The target is the transcription elongation factor GreA from Clostridiaceae.

Target sequence: MKKVMLTEAGKKKLEGELDYLKTVKRAEIKEALKHARSQGDLSENADYDAAKDDQSINETRIMEIEEQLKNAVLIEDSDEADVFGINKTALVKFYDFDETEEVTLVSSVEADAKNMKISIESPLGEVLYKSKIGEKKTVSSPDGDYEVEIIKLLD

Starting minibinder sequence: GPSLLALIFRLIRRMREEDVDPEEIPEAARRLMEEYGLEDYTVVEVVKIIYSIFYPPGTLPKDLR

A model of the two together, with the target as the first chain:
């Protein structure tokens, strides 16, 4: 059984998306299919084919969100002042190239590589979770191992 | 040259500087890979490496699943 770790905010985000897909988006697709069918020859109907593709994508996403919510385990924001945790930002040193990055730890649904928001369930996130300043740790990833250390807790 | 991990983080910094939207990440990666000479990798491979650093195991962008 696969668990999905969510914050309260992450769960609300999924619930909002689910509602939109089941109400607004599903209705839009049904109307598009209805309109396309009114034109007759379905075997050469690009509008019909596009609407069917949209339907498949939408229903797949609905099932994914429903499965995630069914297997969700709520995690709380960290209140501990001297350890890294959910919704906190730290300055992290990457020893392999001797640079630092500001990293924010979040739930998986809030992860955003562009903005350095890492999932608590990622290899990097699991290692950094509950770490303290000065603890040098090894992250195992598919592309190899690398060493990290929290230099400073920024909030 | 720099390690692949260093190049990946440079890619991410450039995407932040250019305010790249999430759906534009594959195209931005392609462009920046060309700039940095990452000829031994495909865009798919680079995006998978990015995802393996930040997301749960097995997570991929919708376009690459």
């Amino acid at each position: 059984m696969k668990k999905v770790m969510l914050t309260e905010a992450g769960k609300k985000k999924l619930e909002g998306e689910l509602d939109y897909l089941k109400t607004v988006k599903r209705a839009e697709i049904k109307e598009a299919l209805k309109h396309a069918r009114s034109q007759g020859d379905l075997s050469e109907n690009a509008d019909y084919d596009a609407a069917k593709d949209d339907q498949s994508i939408n229903e797949t996403r609905i099932m994914e969100i429903e499965e995630q919510l069914k297997n969700a385990v709520l995690i709380e924001d960290s209140d501990e002042a001297d350890v890294f945790g959910i919704n906190k930002t730290a300055l992290v040193k990457f020893y392999d190239f001797d640079e630092t990055e500001e990293v924010t730890l979040v739930s998986s649904v809030e992860a955003d590589a562009k903005n350095m928001k890492i999932s608590i369930e990622s290899p990097l996130g699991e290692v950094l979770y509950k770490s303290k300043i000065g603890e040098k740790k090894t992250v195992s990833s598919p592309d190899g191992d690398y060493e990290v250390e929290i230099i400073k807790l920024l909030d | 040259g720099p390690s692949l991990l260093a190049l990946i983080f440079r890619l991410i910094r450039r995407m932040r500087e250019e305010d790249v939207d999430p759906e534009e990440i594959p195209e931005a990666a392609r462009r920046l890979m060309e700039e940095y000479g990452l000829e031994d990798y495909t865009v798919v491979e680079v995006v998978k490496i990015i995802y393996s650093i930040f997301y749960p195991p097995g997570t991929l962008p919708k376009d690459l699943r």

All structures and binding effects described here are computed predictions, not measurements.

The first candidate makes the binder replacements A6I, R13Y, R16G and Y55F. Originally, R13 forms salt bridges with the target's E99 and E101, while A6, R16 and Y55 rest against target F97, K114 and A111, respectively. The result is a poorer predicted binder and is set aside. I6 and F55 keep their partners, but Y13 has no lasting contact and G16 only grazes K114, so losing the arginines is the likely cost.

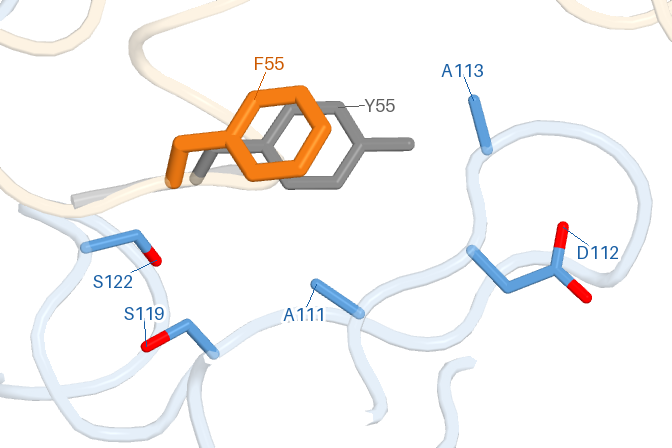
Y55F near target A111, D112 and A113, with the old side chain gray, the new one orange and target residues blue. Dashes in these pictures mark polar contacts in a single prediction; the discussion ignores those that don't recur across predictions.

Candidate 2 combines F54W and P56L. F54, in helix 3, lies against target A113, M116 and I118 and shares a backbone hydrogen bond with S119; P56 meets target S108 and E121. The predicted effect is strongly negative. The binder cannot be placed reliably, perhaps because tryptophan is too bulky or the loop needs proline's rigidity.

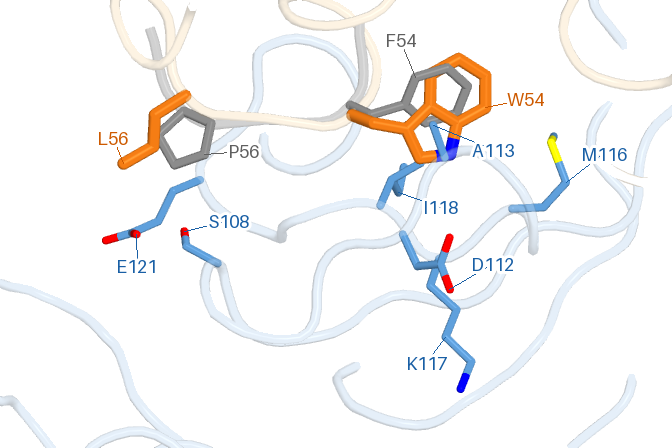
F54W and P56L with target S108, A113, M116, I118 and E121.

Candidate 3 carries A6K, I12R, I53R and F54M. Alongside the contacts of A6 and F54, I12 brushes target A113 and M116, and I53 brushes target S122, L124 and Y146. It is expected to be a much weaker binder. No dependable complex emerges, though putting charges at three nonpolar positions and removing the F54 ring could both contribute.

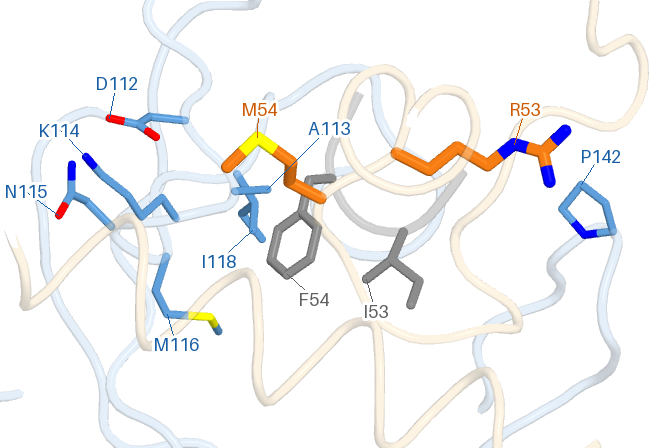
F54M and I53R, laid onto the earlier design's pose, near target A113, M116, I118 and P142.

In candidate 4, R13H changes the arginine that pairs with target E99 and E101, and V20I changes a loop residue that grazes target K114. Predicted binding is about the same, so the starting design stays. H13 hydrogen bonds to E101, and I20 makes a backbone hydrogen bond with K114, which together may offset the lost salt bridges.

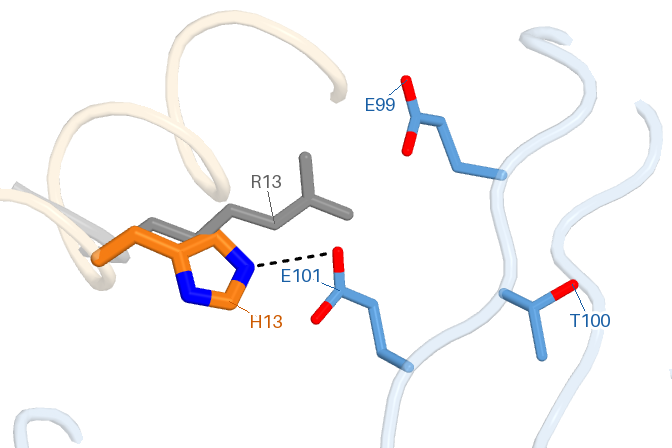
R13H beside target E99, T100 and E101.

Candidate 5 makes D19Y and I53M, where D19 lightly touches target K114 and I53 skims target S122, L124 and Y146. The pair is expected to hurt. The binder's placement becomes uncertain, leaving no contacts to explain why.

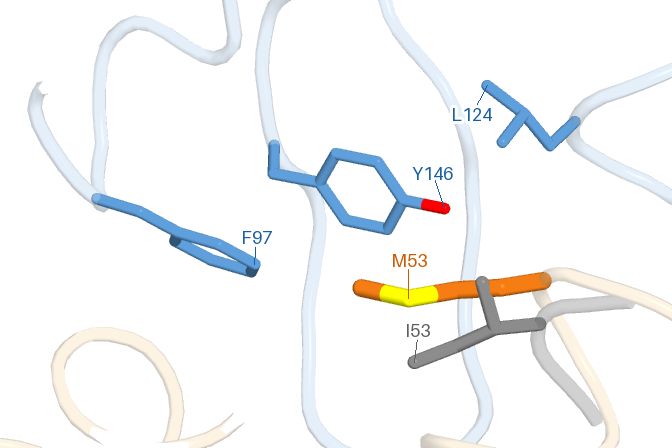
I53M with target F97, L124 and Y146.

Candidate 6 brings S3V, I12Q, R16Y and Y55A. S3 grazes target F97 and I12 target A113 and M116, while R16 and Y55 sit against target K114 and A111. This is a far poorer predicted binder. No reliable binding mode is found; losing the ring at position 55 is one of several possible causes.

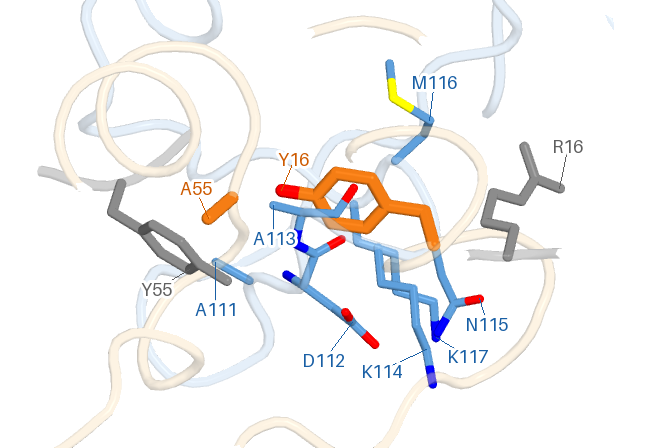
Y55A and R16Y, laid onto the earlier design's pose, along target residues A111 to K117.

Candidate 7 pairs S3A with L5I. S3 is at the edge of target F97, and L5 lies against both F97 and Y146 of the target. The predicted effect is neutral, and neither replacement is kept. A3 has no persistent contact, but I5 retains both aromatic partners, suggesting that either branched side chain fits. Binder P2 gains contact with target D96, and binder R10 takes over the E99 salt bridge from R13.

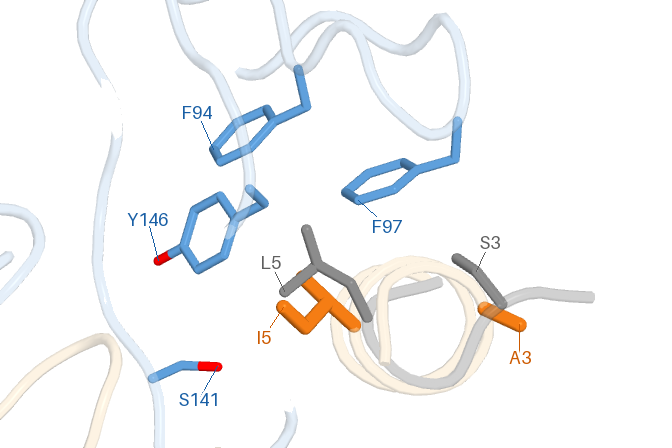
L5I and S3A near target F94, F97 and Y146.

Candidate 8 makes E24V, at a loop position with no regular target contact, and Y55F, where tyrosine rests on target A111. It is a better predicted binder and becomes the best design so far. V24 remains off the interface and F55 stays on A111, while binder P22 now meets target K114 and binder Y41 contacts and hydrogen bonds to target D143. Phenylalanine may suit the small nonpolar alanine, but Y55F also appeared in the poorer first candidate, and neither replacement is tested alone.

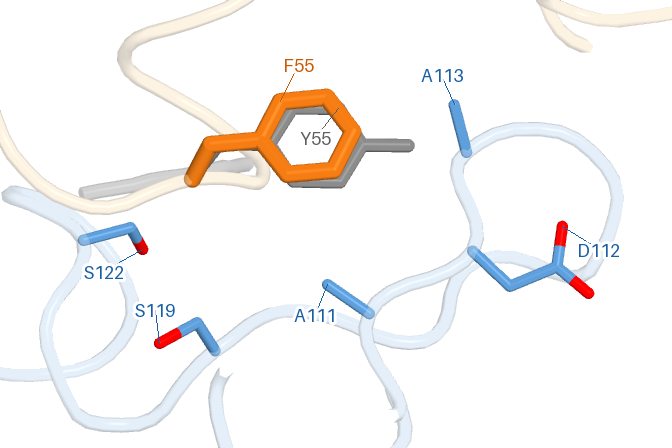
Y55F with target A111, D112, A113, S119 and S122.

On that background, candidate 9 makes A6L, I49K, F54L and F55Y. A6 touches target F97, I49 target P142 and D143, F54 the target's A113, M116 and I118 patch, and F55 target A111. The combination is expected to hurt greatly. That comes despite new contacts: L6 reaches target E99, K49 and R10 form salt bridges with target D143 and E99, and Y55 hydrogen bonds to the A111 backbone. L54 keeps its backbone bond but loses M116, and the binder's P22 and Y41 contacts disappear. Added polar contacts apparently cannot make up for these losses.

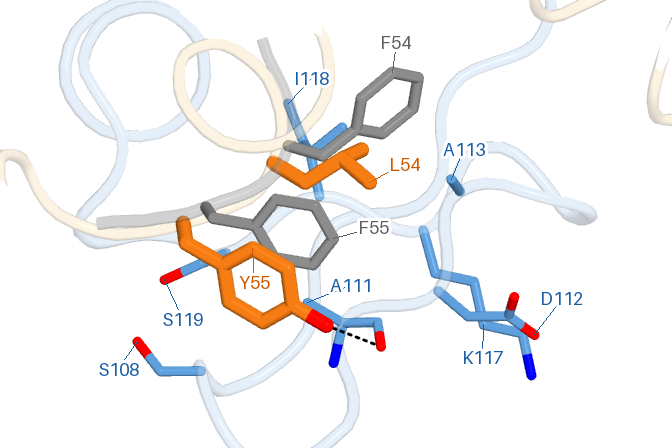
F54L and F55Y near target A111, A113, I118 and S119.

Candidate 10 introduces I53G and P56D. Here I53 has a backbone hydrogen bond with target S122, and P56 sits against target S108 and E121. The predicted effect is negative. The binder shifts and loses its P22 and Y41 contacts, with G53 bonding to target Y146 and D56 settling on target S119 and S122. D56 is also close to the like-charged E121, so repulsion and a looser backbone are plausible causes.

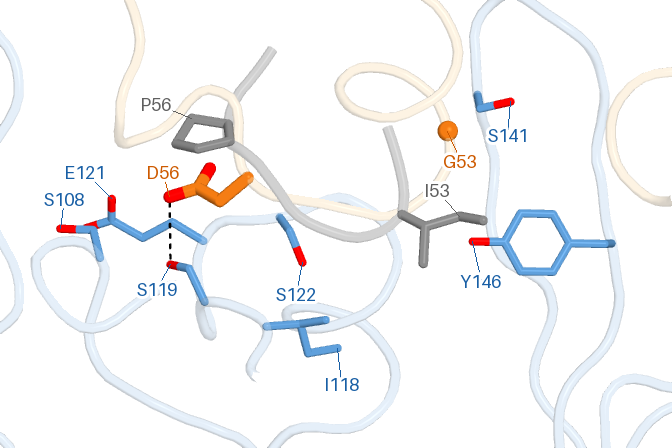
P56D and I53G with target S108, S119, E121, S122 and Y146.

Candidate 11 combines L4G, R10K, F54L and F55L. L4 grazes target D143, R10 has no stable partner, and the phenylalanines cover target A111, A113, M116 and I118. It is expected to be a far weaker binder. The complex cannot be modelled with confidence, possibly because both rings are gone.

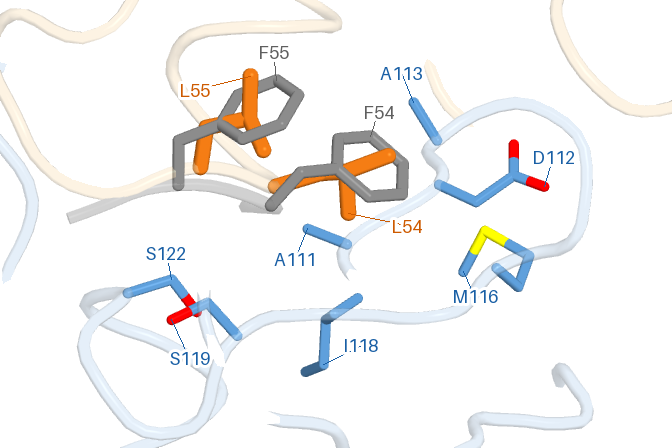
F54L and F55L beside target A111, A113, M116 and I118.

Candidate 12 makes F9L, V20D, I49F and S52L. F9 nestles among target F94, F97, E101 and M116, and V20 skims target K114. I49 touches target P142 and D143, and S52 target P123 and P142. The result is a much poorer predicted binder. Its position on the target is unresolved, but shrinking F9 and crowding helix 3 with larger side chains are both reasonable suspects.

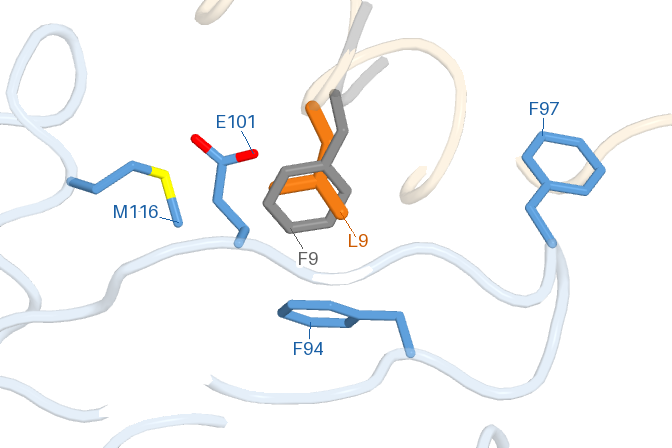
F9L among target F94, F97, E101 and M116.

Candidate 13 makes M15L, E23D, A29L and D63M, all at positions without sustained target contact. The predicted effect is positive, and all four are carried forward. Of the new residues, only L15 reaches the target, lightly, at K114. Binder I12 now leans on K114 too and binder R10 pairs with target E99, while the P22 and Y41 contacts lapse. The benefit may come from how the binder's helices settle, though the contacts do not establish this.

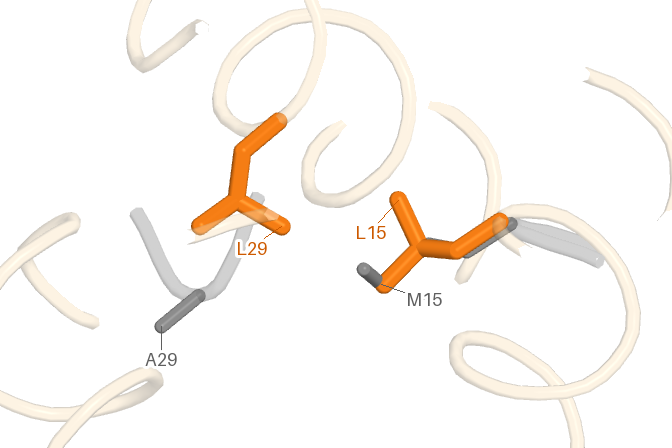
M15L and A29L, with no target residue close enough to be drawn.

Candidate 14 makes L5P and the reversal L15M. L5 currently lies against target F94, F97 and Y146, and L15 brushes target K114. It is expected to be a weaker binder. P5 keeps only Y146, M15 still brushes K114, and binder R16 no longer rests against that lysine. Proline probably covers the aromatic patch less well and may disturb helix 1.

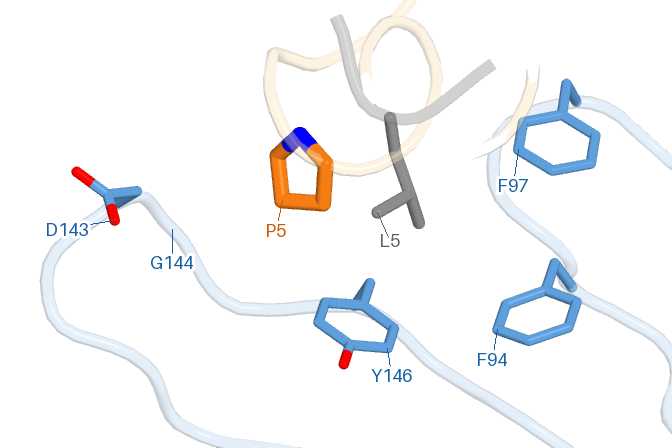
L5P near target F94, F97 and Y146.

Candidate 15 applies A6R and F55I to residues touching target F97 and A111, respectively. The predicted effect is large and negative. With no trustworthy model of the complex, the cause stays open: arginine may fit badly beside F97, or isoleucine may be a poor substitute for a flat ring.

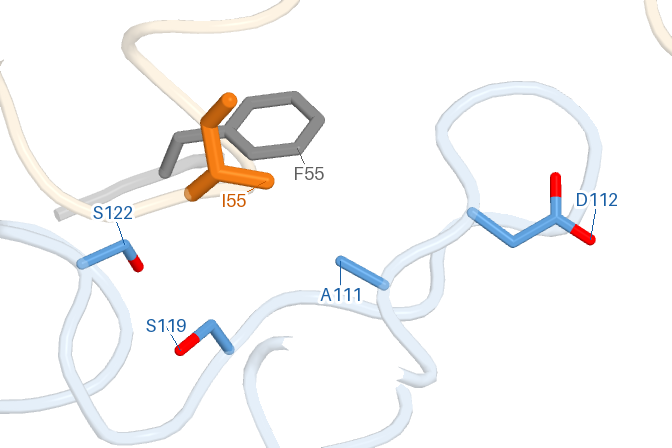
F55I with target A111, D112, S119 and S122.

Candidate 16 makes P22M in a loop and Y36E in helix 2, where neither old residue holds a target contact. The pair is expected to help, and this becomes the best design so far. M22 just reaches target A113, and E36 has no target partner. Binder L15 now rests on target K114, and binder R16 hydrogen bonds to that lysine's backbone. R10 loses its salt bridge to target E99, and R13 a bond to the backbone of target T100. A closer fit around K114 may outweigh those losses.

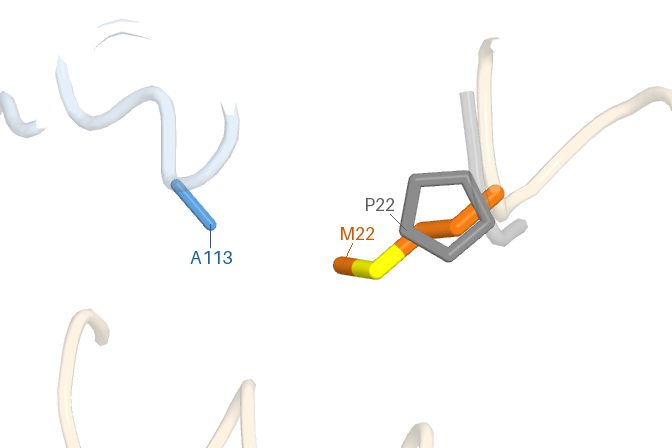
P22M beside target A113.

Candidate 17 makes L15Q and V20Y, where L15 lies against target K114 and V20 only skims it. This is a poorer predicted binder. Y20 gains a backbone hydrogen bond with K114, but Q15 hardly reaches it and binder R16 loses its packing there. The lysine's hydrocarbon stem may favor a nonpolar neighbor at position 15.

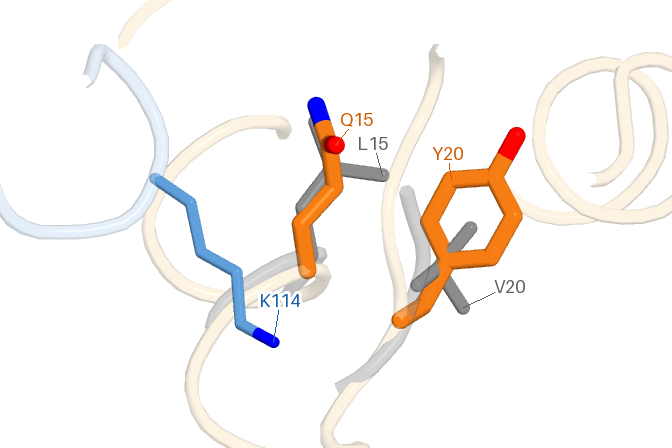
L15Q and V20Y around target K114.

The best design overall is candidate 16, a far better predicted binder than the start, with a confidently modelled interface. It carries M15L, P22M, E23D, E24V, A29L, Y36E, Y55F and D63M.

Final sequence: GPSLLALIFRLIRRLREEDVDMDVIPEALRRLMEEEGLEDYTVVEVVKIIYSIFFPPGTLPKMLR

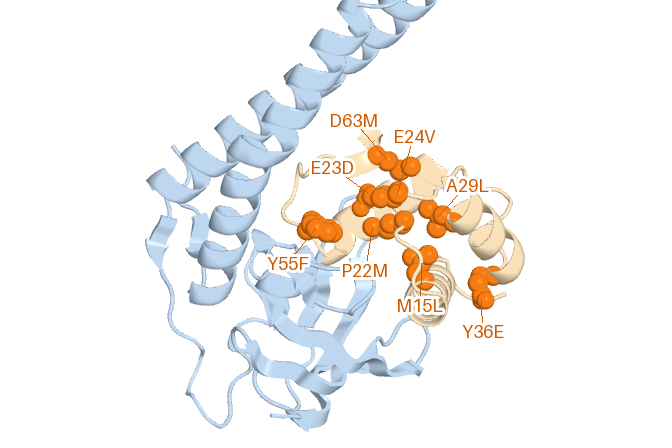
The whole final complex, with the target pale blue, the binder pale orange and side chains that differ from the start as orange spheres.

The predictions favor a binder that covers two largely hydrophobic patches. In helix 1, a branched aliphatic residue at position 5, alanine at 6 and phenylalanine at 9 face the target surface around F94, F97 and Y146. At the end of helix 3, F54 covers target A113, M116 and I118 and bonds to the S119 backbone, followed by an aromatic residue at 55 against target A111 and proline at 56 beside target E121. Every candidate that replaces F54 is a much poorer predicted binder, although each has other replacements too.

Around these patches, the models favor arginine or another hydrogen bond donor at position 13 facing target E101, with I49 and a small polar S52 beside target D143. They also favor surrounding target K114 with nonpolar I12 and L15, a hydrogen bond from R16 and a salt bridge from D19. They argue against proline at 5, long basic side chains at 6, a nonaromatic residue at 55 and an acid at 56, all on evidence from combined replacements. Each predicted gain preserves the core contacts and includes replacements outside the interface, which makes the binder's periphery the most promising place for further changes.